# Mutations in a minibinder against a DUF3368 domain-containing protein

The target was a DUF3368 domain-containing protein from the DPANN group.

Target sequence: MIISNSSPIIVLGKLGRLDLLKKCCGTVIVPAHVRAEILKKEGAVETLAFQKAVQEKWVLVERVSVHKNLQTSKIGKGEKEAISLAHKKKLVLLLDDDVARSYASMLNVEAHGTLFILYRSHAKKIITKNEAKHLLDTMISQGFYLSTEVYARFIETL

Starting minibinder: MTPEEIVQEAKRKVAEAGDAELELTLEDVIQDMEEKGESIDDLVKVKRFYKAQHKAQLGLSWDDIF

Predicted starting complex, target first:
């Protein structure tokens, strides 16, 4: 059971591999504002995949009050809600934005990015090394930012 | 005060105490800032400053990748 921000869901949805979240993490919970962010792009592949996951009841949507220490922070509202929900539930958070991950860390919320899902999928033998590299290359081509150093180090860990 | 100014002030206090210029831990700086009531935004700035220093010296950690 894990909390997710919008980016990991959108990225894996665009890959056609939202199933990796279910296989690696079981139930996924998103706060209300994260659902709103994902639904903005009507008819997109990732949006339809997300809606199907909610219909199938392995993605749950929950309301949360933003943690008092995040009220005035400069991160997005979806990020504030995701961090606050993970803090309240004492669950791991999927979160890609590096600045937002620093706020999560200050609140003792364990946060991991989308690369963690590719890594864990490979470690659990759900995908091969070659498939993990292919998925990574594809998400970069679709606009996911990744430094050359992080790319090389991820490939080394496979 | 910028994260760099906070770090330099902490190092100066250590030097005044007669200790070598050994680093204050991130935990020491964060605790001092929390005791002074600094905002979470400033705490995050300092944490990110130390993370960048660590990365420049020792390379990427697990948390930098995943």
């Amino acid at each position: 059971m894990i909390i997710s921000n919008s980016s990991p869901i959108i990225v894996l949805g665009k890959l056609g591999r939202l199933d990796l979240l279910k296989k690696c993490c079981g139930t996924v919970i998103v706060p209300a504002h994260v659902r709103a962010e994902i639904l903005k792009k009507e008819g997109a592949v990732e949006t339809l995949a997300f809606q199907k996951a909610v219909q199938e009841k392995w993605v749950l949507v929950e309301r949360v009050s933003v943690h008092k220490n995040l009220q005035t922070s400069k991160i997005g509202k979806g990020e504030k809600e995701a961090i606050s929900l993970a803090h309240k539930k004492k669950l791991v958070l999927l979160l890609d934005d590096d600045v937002a991950r620093s706020y999560a860390s200050m609140l003792n919320v364990e946060a991991h990015g989308t690369l963690f899902i590719l890594y864990r999928s490979h470690a659990k033998k759900i995908i091969t090394k070659n498939e993990a590299k292919h998925l990574l290359d594809t998400m970069i081509s679709q606009g996911f930012y990744l430094s050359t150093e992080v790319y090389a180090r991820f490939i080394e860990t496979l | 005060m910028t994260p760099e100014e906070i770090v330099q002030e902490a190092k100066r206090k250590v030097a005044e105490a007669g200790d070598a210029e050994l680093e204050l831990t991130l935990e020491d700086v964060i605790q001092d800032m929390e005791e002074k009531g600094e905002s979470i935004d400033d705490l995050v700035k300092v944490k990110r400053f130390y993370k960048a220093q660590h990365k420049a010296q020792l390379g990427l950690s697990w948390d930098d990748i995943f």

All structures and outcomes were computed rather than measured, with effects on binding inferred from the scores of predicted interfaces.

## Trial 1: D41Y

Binder D41, in the third helix, hydrogen-bonded to and packed against target Y103. Tyrosine in its place was predicted to bind far worse than the starting design. The complex could not be modelled reliably, perhaps because a bulky ring cannot reproduce the hydrogen bond of a short carboxylate.

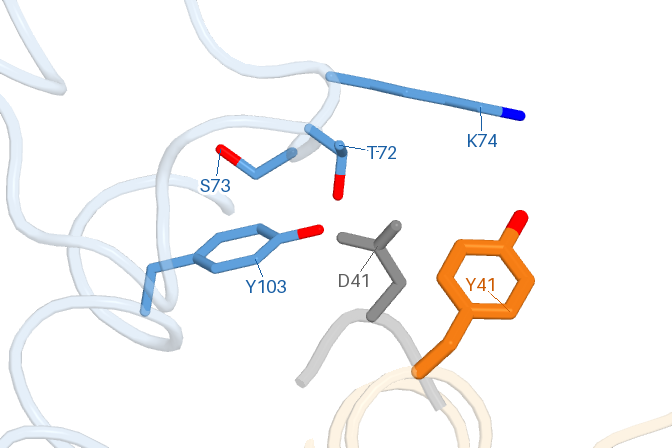
D41Y near target T72, S73, K74 and Y103, with the old side chain in gray, the new one in orange and target residues in blue. The close-ups each come from a single predicted structure, whose polar contacts are dashed; the text counts only contacts that most of the models share.

## Trial 2: V44L/D64Y

Binder V44, in the third helix, rested against target S102, Y103 and M106, while D64, in the C-terminal loop, only grazed target V150. Predicted affinity decreased sharply with the two mutations. The binding mode became uncertain; leucine may have crowded a snug site, but its effect could not be separated from that of the tyrosine.

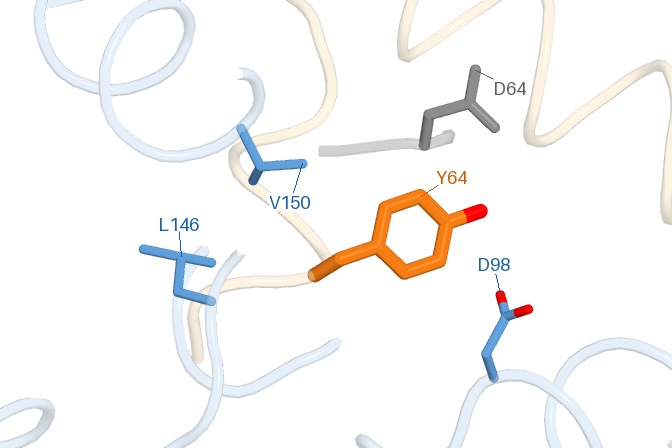
D64Y with target D98, L146 and V150.

## Trial 3: D64E

Binder D64, marginally in contact with target V150, was lengthened to glutamate. The variant scored below the starting design. It had no dependable placement on the target, a result that so faint an original contact did not explain.

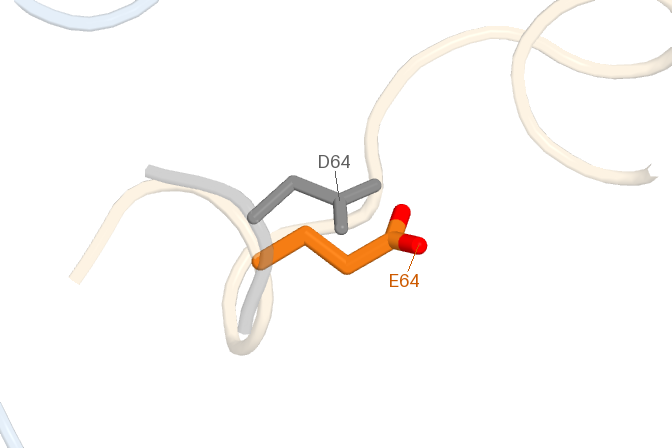
D64E, with no target residue close enough to be drawn.

## Trial 4: L43V/K51N

In the binder's third helix, L43 packed against target M106 and K51 formed a salt bridge with target D98. Shortening both was expected to reduce affinity. The predicted arrangement was unreliable. Valine has less reach and asparagine lacks the positive charge, so either mutation could have been responsible.

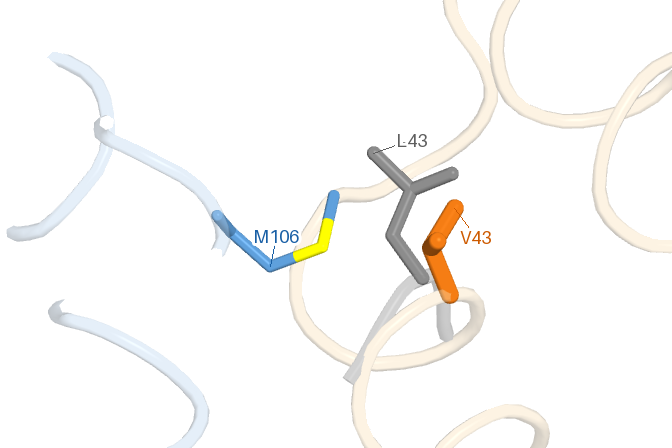
L43V beside target M106.

## Trial 5: V44H

Histidine replaced binder V44, which lay against target S102, Y103 and M106. By the score, this design was far inferior to the starting one. No trustworthy complex emerged, suggesting that a larger, polar ring suited this site poorly.

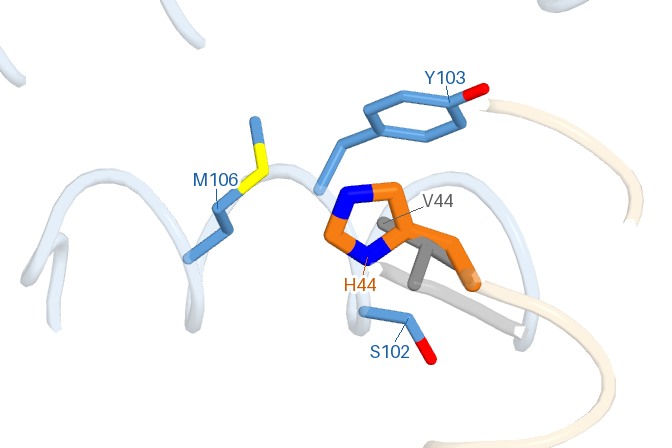
V44H with target S102, Y103 and M106.

## Trial 6: D28E/L58F

Neither binder D28, in the second helix, nor L58, in the third, made persistent contact with the target. The double mutant was predicted to bind better and became the current lead. The new residues also lacked steady target contacts, so any benefit was presumably indirect. Glutamate favors helices more than aspartate does, but neither mutation was tested alone.

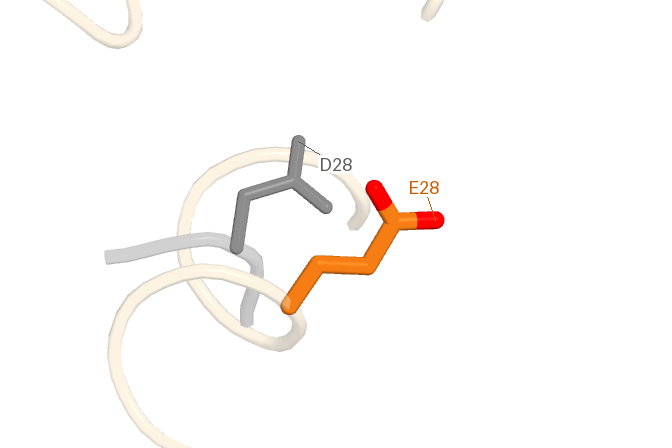
D28E, with no target residue near enough to be shown.

## Trial 7: D41E/L60W

Binder D41 hydrogen-bonded to target Y103. Binder L60, in the C-terminal loop, packed against target E149, V150 and R153, and its backbone hydrogen-bonded to R153. Enlarging both residues gave a design that scored far below the current lead. Its position on the target was uncertain; the longer acid may have misplaced a hydrogen bond, or the tryptophan may have been too bulky.

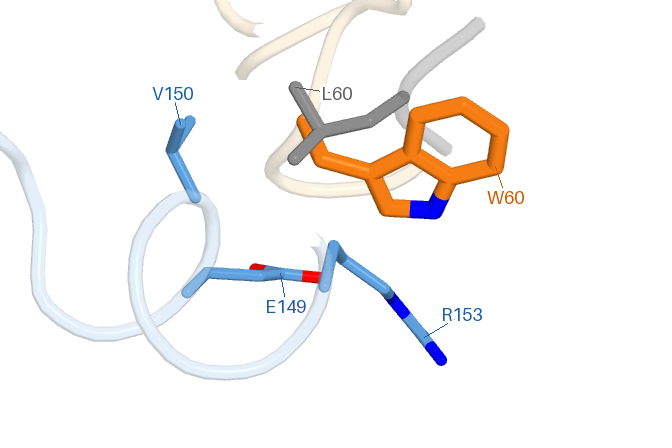
L60W with target E149, V150 and R153.

## Trial 8: I40Y/V44Y

On adjacent turns of the binder's third helix, I40 contacted target N69, Y103, M106 and L107, and V44 contacted target S102 and Y103. The two tyrosines were expected to reduce affinity greatly. No reliable binding mode remained, plausibly because the rings could not fit where compact aliphatic side chains had met the target helix.

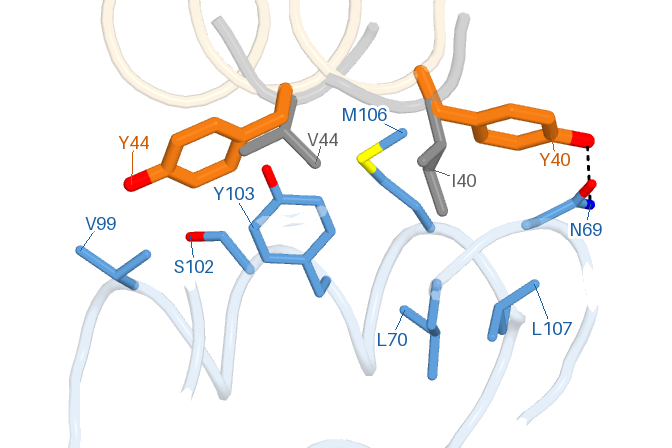
I40Y and V44Y with target N69, L70, V99, S102, Y103, M106 and L107.

## Trial 9: D41H

Binder D41, the hydrogen-bond partner of target Y103, was changed to histidine. Predicted affinity decreased steeply. The complex was again poorly defined. Since the tyrosine and glutamate variants had fared similarly, the last with a second mutation, both the length and the chemistry of aspartate may have mattered.

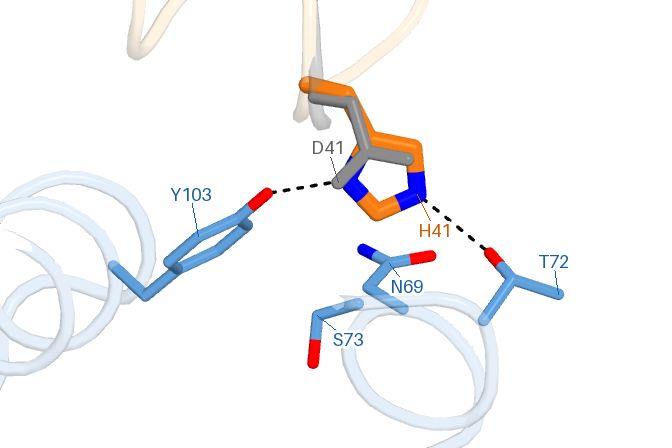
D41H with target N69, T72, S73 and Y103.

## Trial 10: L60K/F66L

Binder L60 lay against target E149, V150 and R153. The binder's terminal F66 packed among target L115, F116, Y119, F154 and T157, with backbone hydrogen bonds to target R101 and G113. The pair of mutations was predicted to bind far worse than the current lead. The model could not place the binder with confidence. A charge near target R153 and less bulk in the aromatic pocket were both plausible causes.

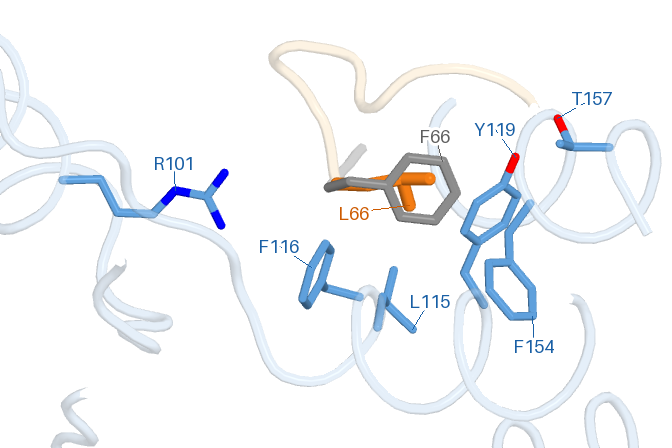
F66L with target R101, L115, F116, Y119, F154 and T157.

## Trial 11: K55R

Binder K55, late in the third helix, only brushed target E149. With arginine there, predicted affinity was essentially unchanged, and the current lead was retained. R55 made no persistent target contact, consistent with a peripheral position in this design.

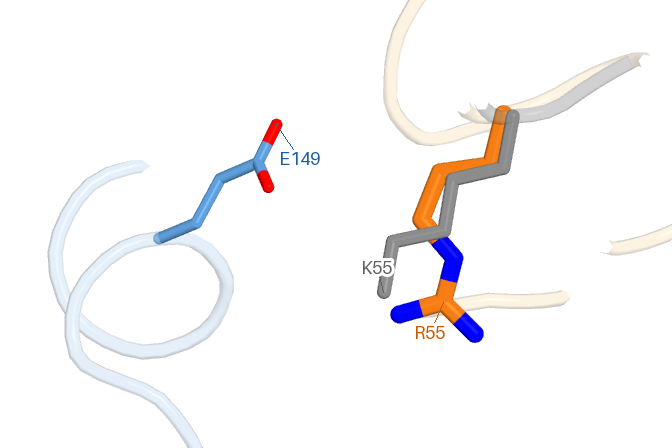
K55R with target E149.

## Trial 12: W62Y/F66I

In the binder's C-terminal loop, W62 packed against target Y119, and F66 occupied the pocket of target L115, F116, Y119, F154 and T157. The variant was far inferior by the score. Y62 scarcely reached target Y119, and I66 lost target T157 while keeping the other pocket contacts and the backbone hydrogen bonds. Less complete packing by the smaller side chains was the likely cause, though their shares were unresolved.

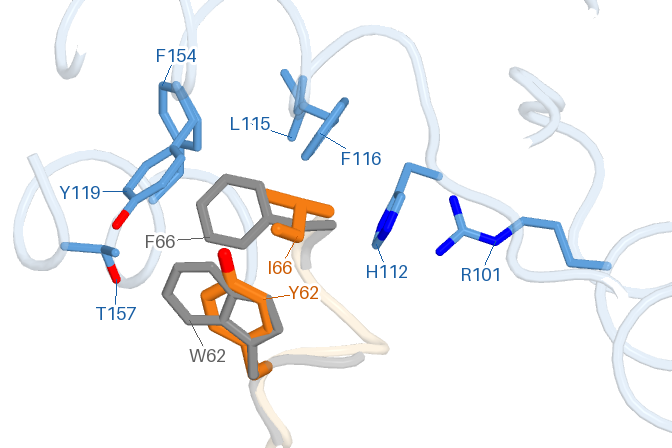
W62Y and F66I with target R101, H112, L115, F116, Y119, F154 and T157.

## Trial 13: V44K/K51H

Binder V44 packed against target S102 and Y103, and K51 paired with target D98. This combination scored far below the current lead. It yielded no dependable complex. Lysine put a long, charged chain at a packing site, and histidine, shorter and mostly neutral, probably could not maintain the salt bridge; either might have sufficed.

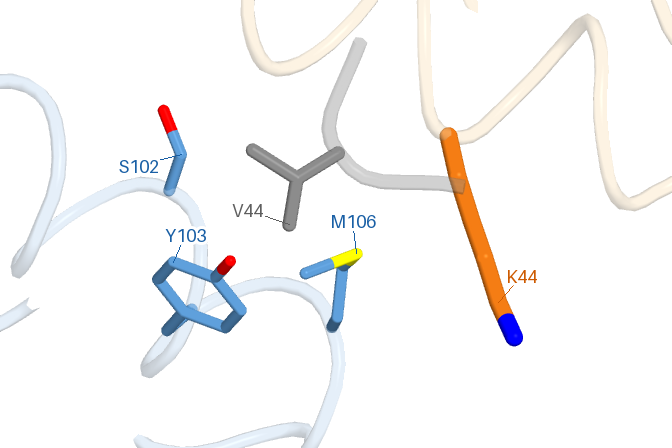
V44K with target S102, Y103 and M106.

## Trial 14: R48L

Binder R48, midway along the third helix, formed a salt bridge with target D98 and hydrogen-bonded to its backbone. It also hydrogen-bonded to target S102 and packed against target V99 and S102. Leucine was expected to reduce affinity. Only the packing against S102 survived, suggesting that this site needed a side chain able to form hydrogen bonds.

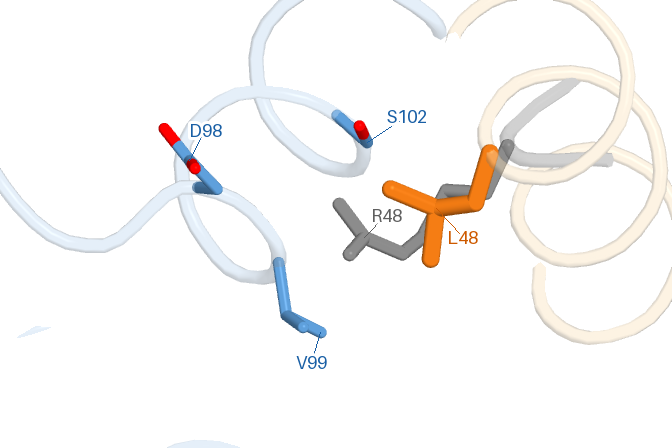
R48L with target D98, V99 and S102.

## Trial 15: P3S

Binder P3, at the start of the first helix, had no steady contact with the target. Serine there increased predicted affinity greatly, and the variant became the current lead, retaining D28E/L58F. S3 made no steady contact either, so the contacts did not explain the gain. An effect on the binder's own conformation was possible.

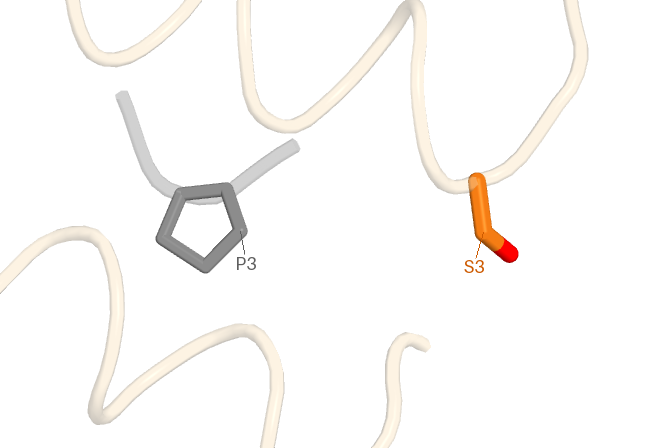
P3S, with no target residue close enough to be drawn.

## Trial 16: R48Q/K55R

Binder R48 still engaged target D98, V99 and S102, and in the current lead K55 formed a salt bridge with target E149. The double mutant scored above that design and replaced it as the current lead. Q48 gave up the salt bridge and the V99 contact but hydrogen-bonded to target D98 and S102, still packing on the latter, while R55 kept the pairing with E149. Hydrogen bonding without charge thus appeared sufficient at position 48. K55R had been neutral only in an earlier background, so the gain could not be assigned to either mutation.

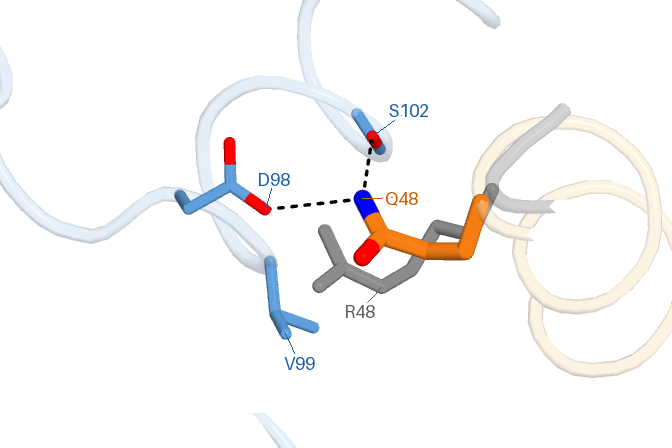
R48Q with target D98, V99 and S102.

## Trial 17: Q48L

Binder Q48, hydrogen-bonded to target D98 and S102, was replaced by leucine. The variant was predicted to bind worse than the current lead. L48 merely packed against target S102, and the salt bridge from binder K51 to target D98 also disappeared, although binder I40 gained contact with target N69. As with R48L, the loss of polar interactions was the likely reason.

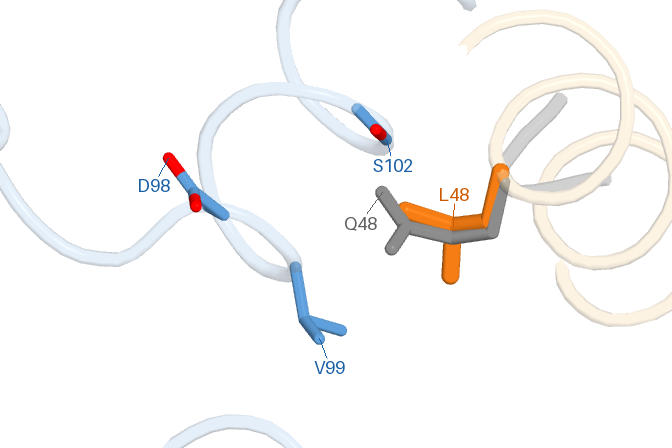
Q48L with target D98, V99 and S102.

## Trial 18: E27A

Binder E27, in the second helix, made no lasting target contact. The alanine variant scored about level with the current lead and was not carried forward. A27 likewise stayed out of steady contact, suggesting that this side chain mattered little to the interface.

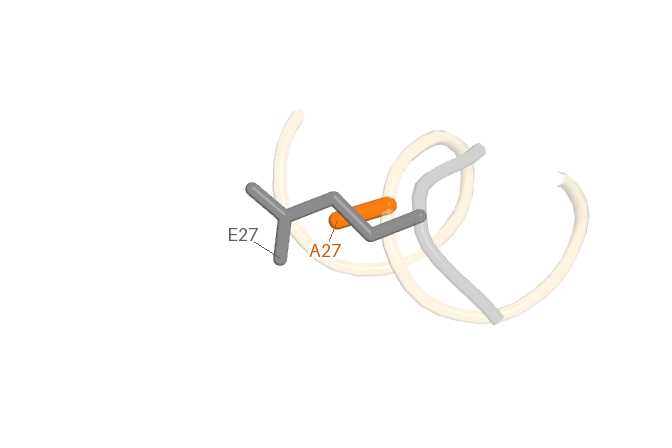
E27A, with no target residue near enough to be shown.

## The resulting design and the target's preferences

The best design came from trial 16 and carried P3S/D28E/R48Q/K55R/L58F. It scored far above the starting design, and its interface was predicted with confidence.

Final sequence: MTSEEIVQEAKRKVAEAGDAELELTLEEVIQDMEEKGESIDDLVKVKQFYKAQHRAQFGLSWDDIF

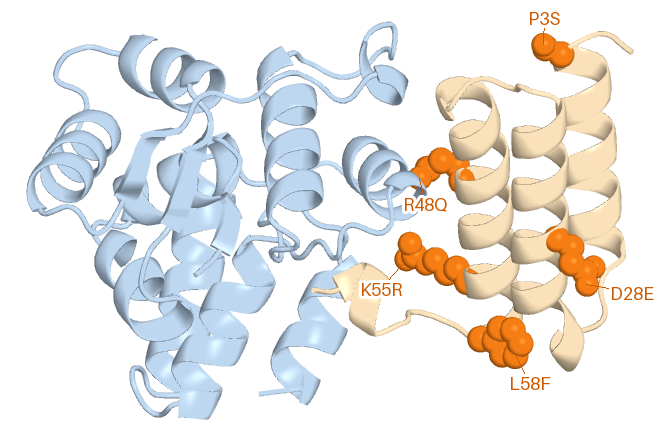
The whole final complex, with the target in pale blue, the binder in pale orange and side chains that differ from the start as orange spheres.

The predictions favored an interface carried by the binder's third helix and C-terminal loop. Binder I40, L43 and V44, helped by I30 and K47, covered the target surface around Y103 and M106. Aliphatic side chains of the original sizes were preferred at 40, 43 and 44, with a short aspartate at 41 to hydrogen-bond to target Y103. Farther along the helix, position 48 called for a hydrogen-bond donor such as glutamine or arginine facing target D98 and S102, while basic residues at 51 and 55 paired with target D98 and E149.

In the loop, the models favored leucine at 60 against target V150 and R153, tryptophan at 62 against target Y119, and phenylalanine at 66 in the largely aromatic pocket, although these positions were tested only in double mutants. Binder I65 and backbone hydrogen bonds to target R101 and G113 completed this region. Mutations away from the interface also raised predicted affinity, for reasons the contacts did not reveal. On these predictions, a binder should avoid rings at 41, larger side chains at 44, leucine at 48, glutamate or tyrosine at 64, and smaller replacements for the loop's aromatic residues.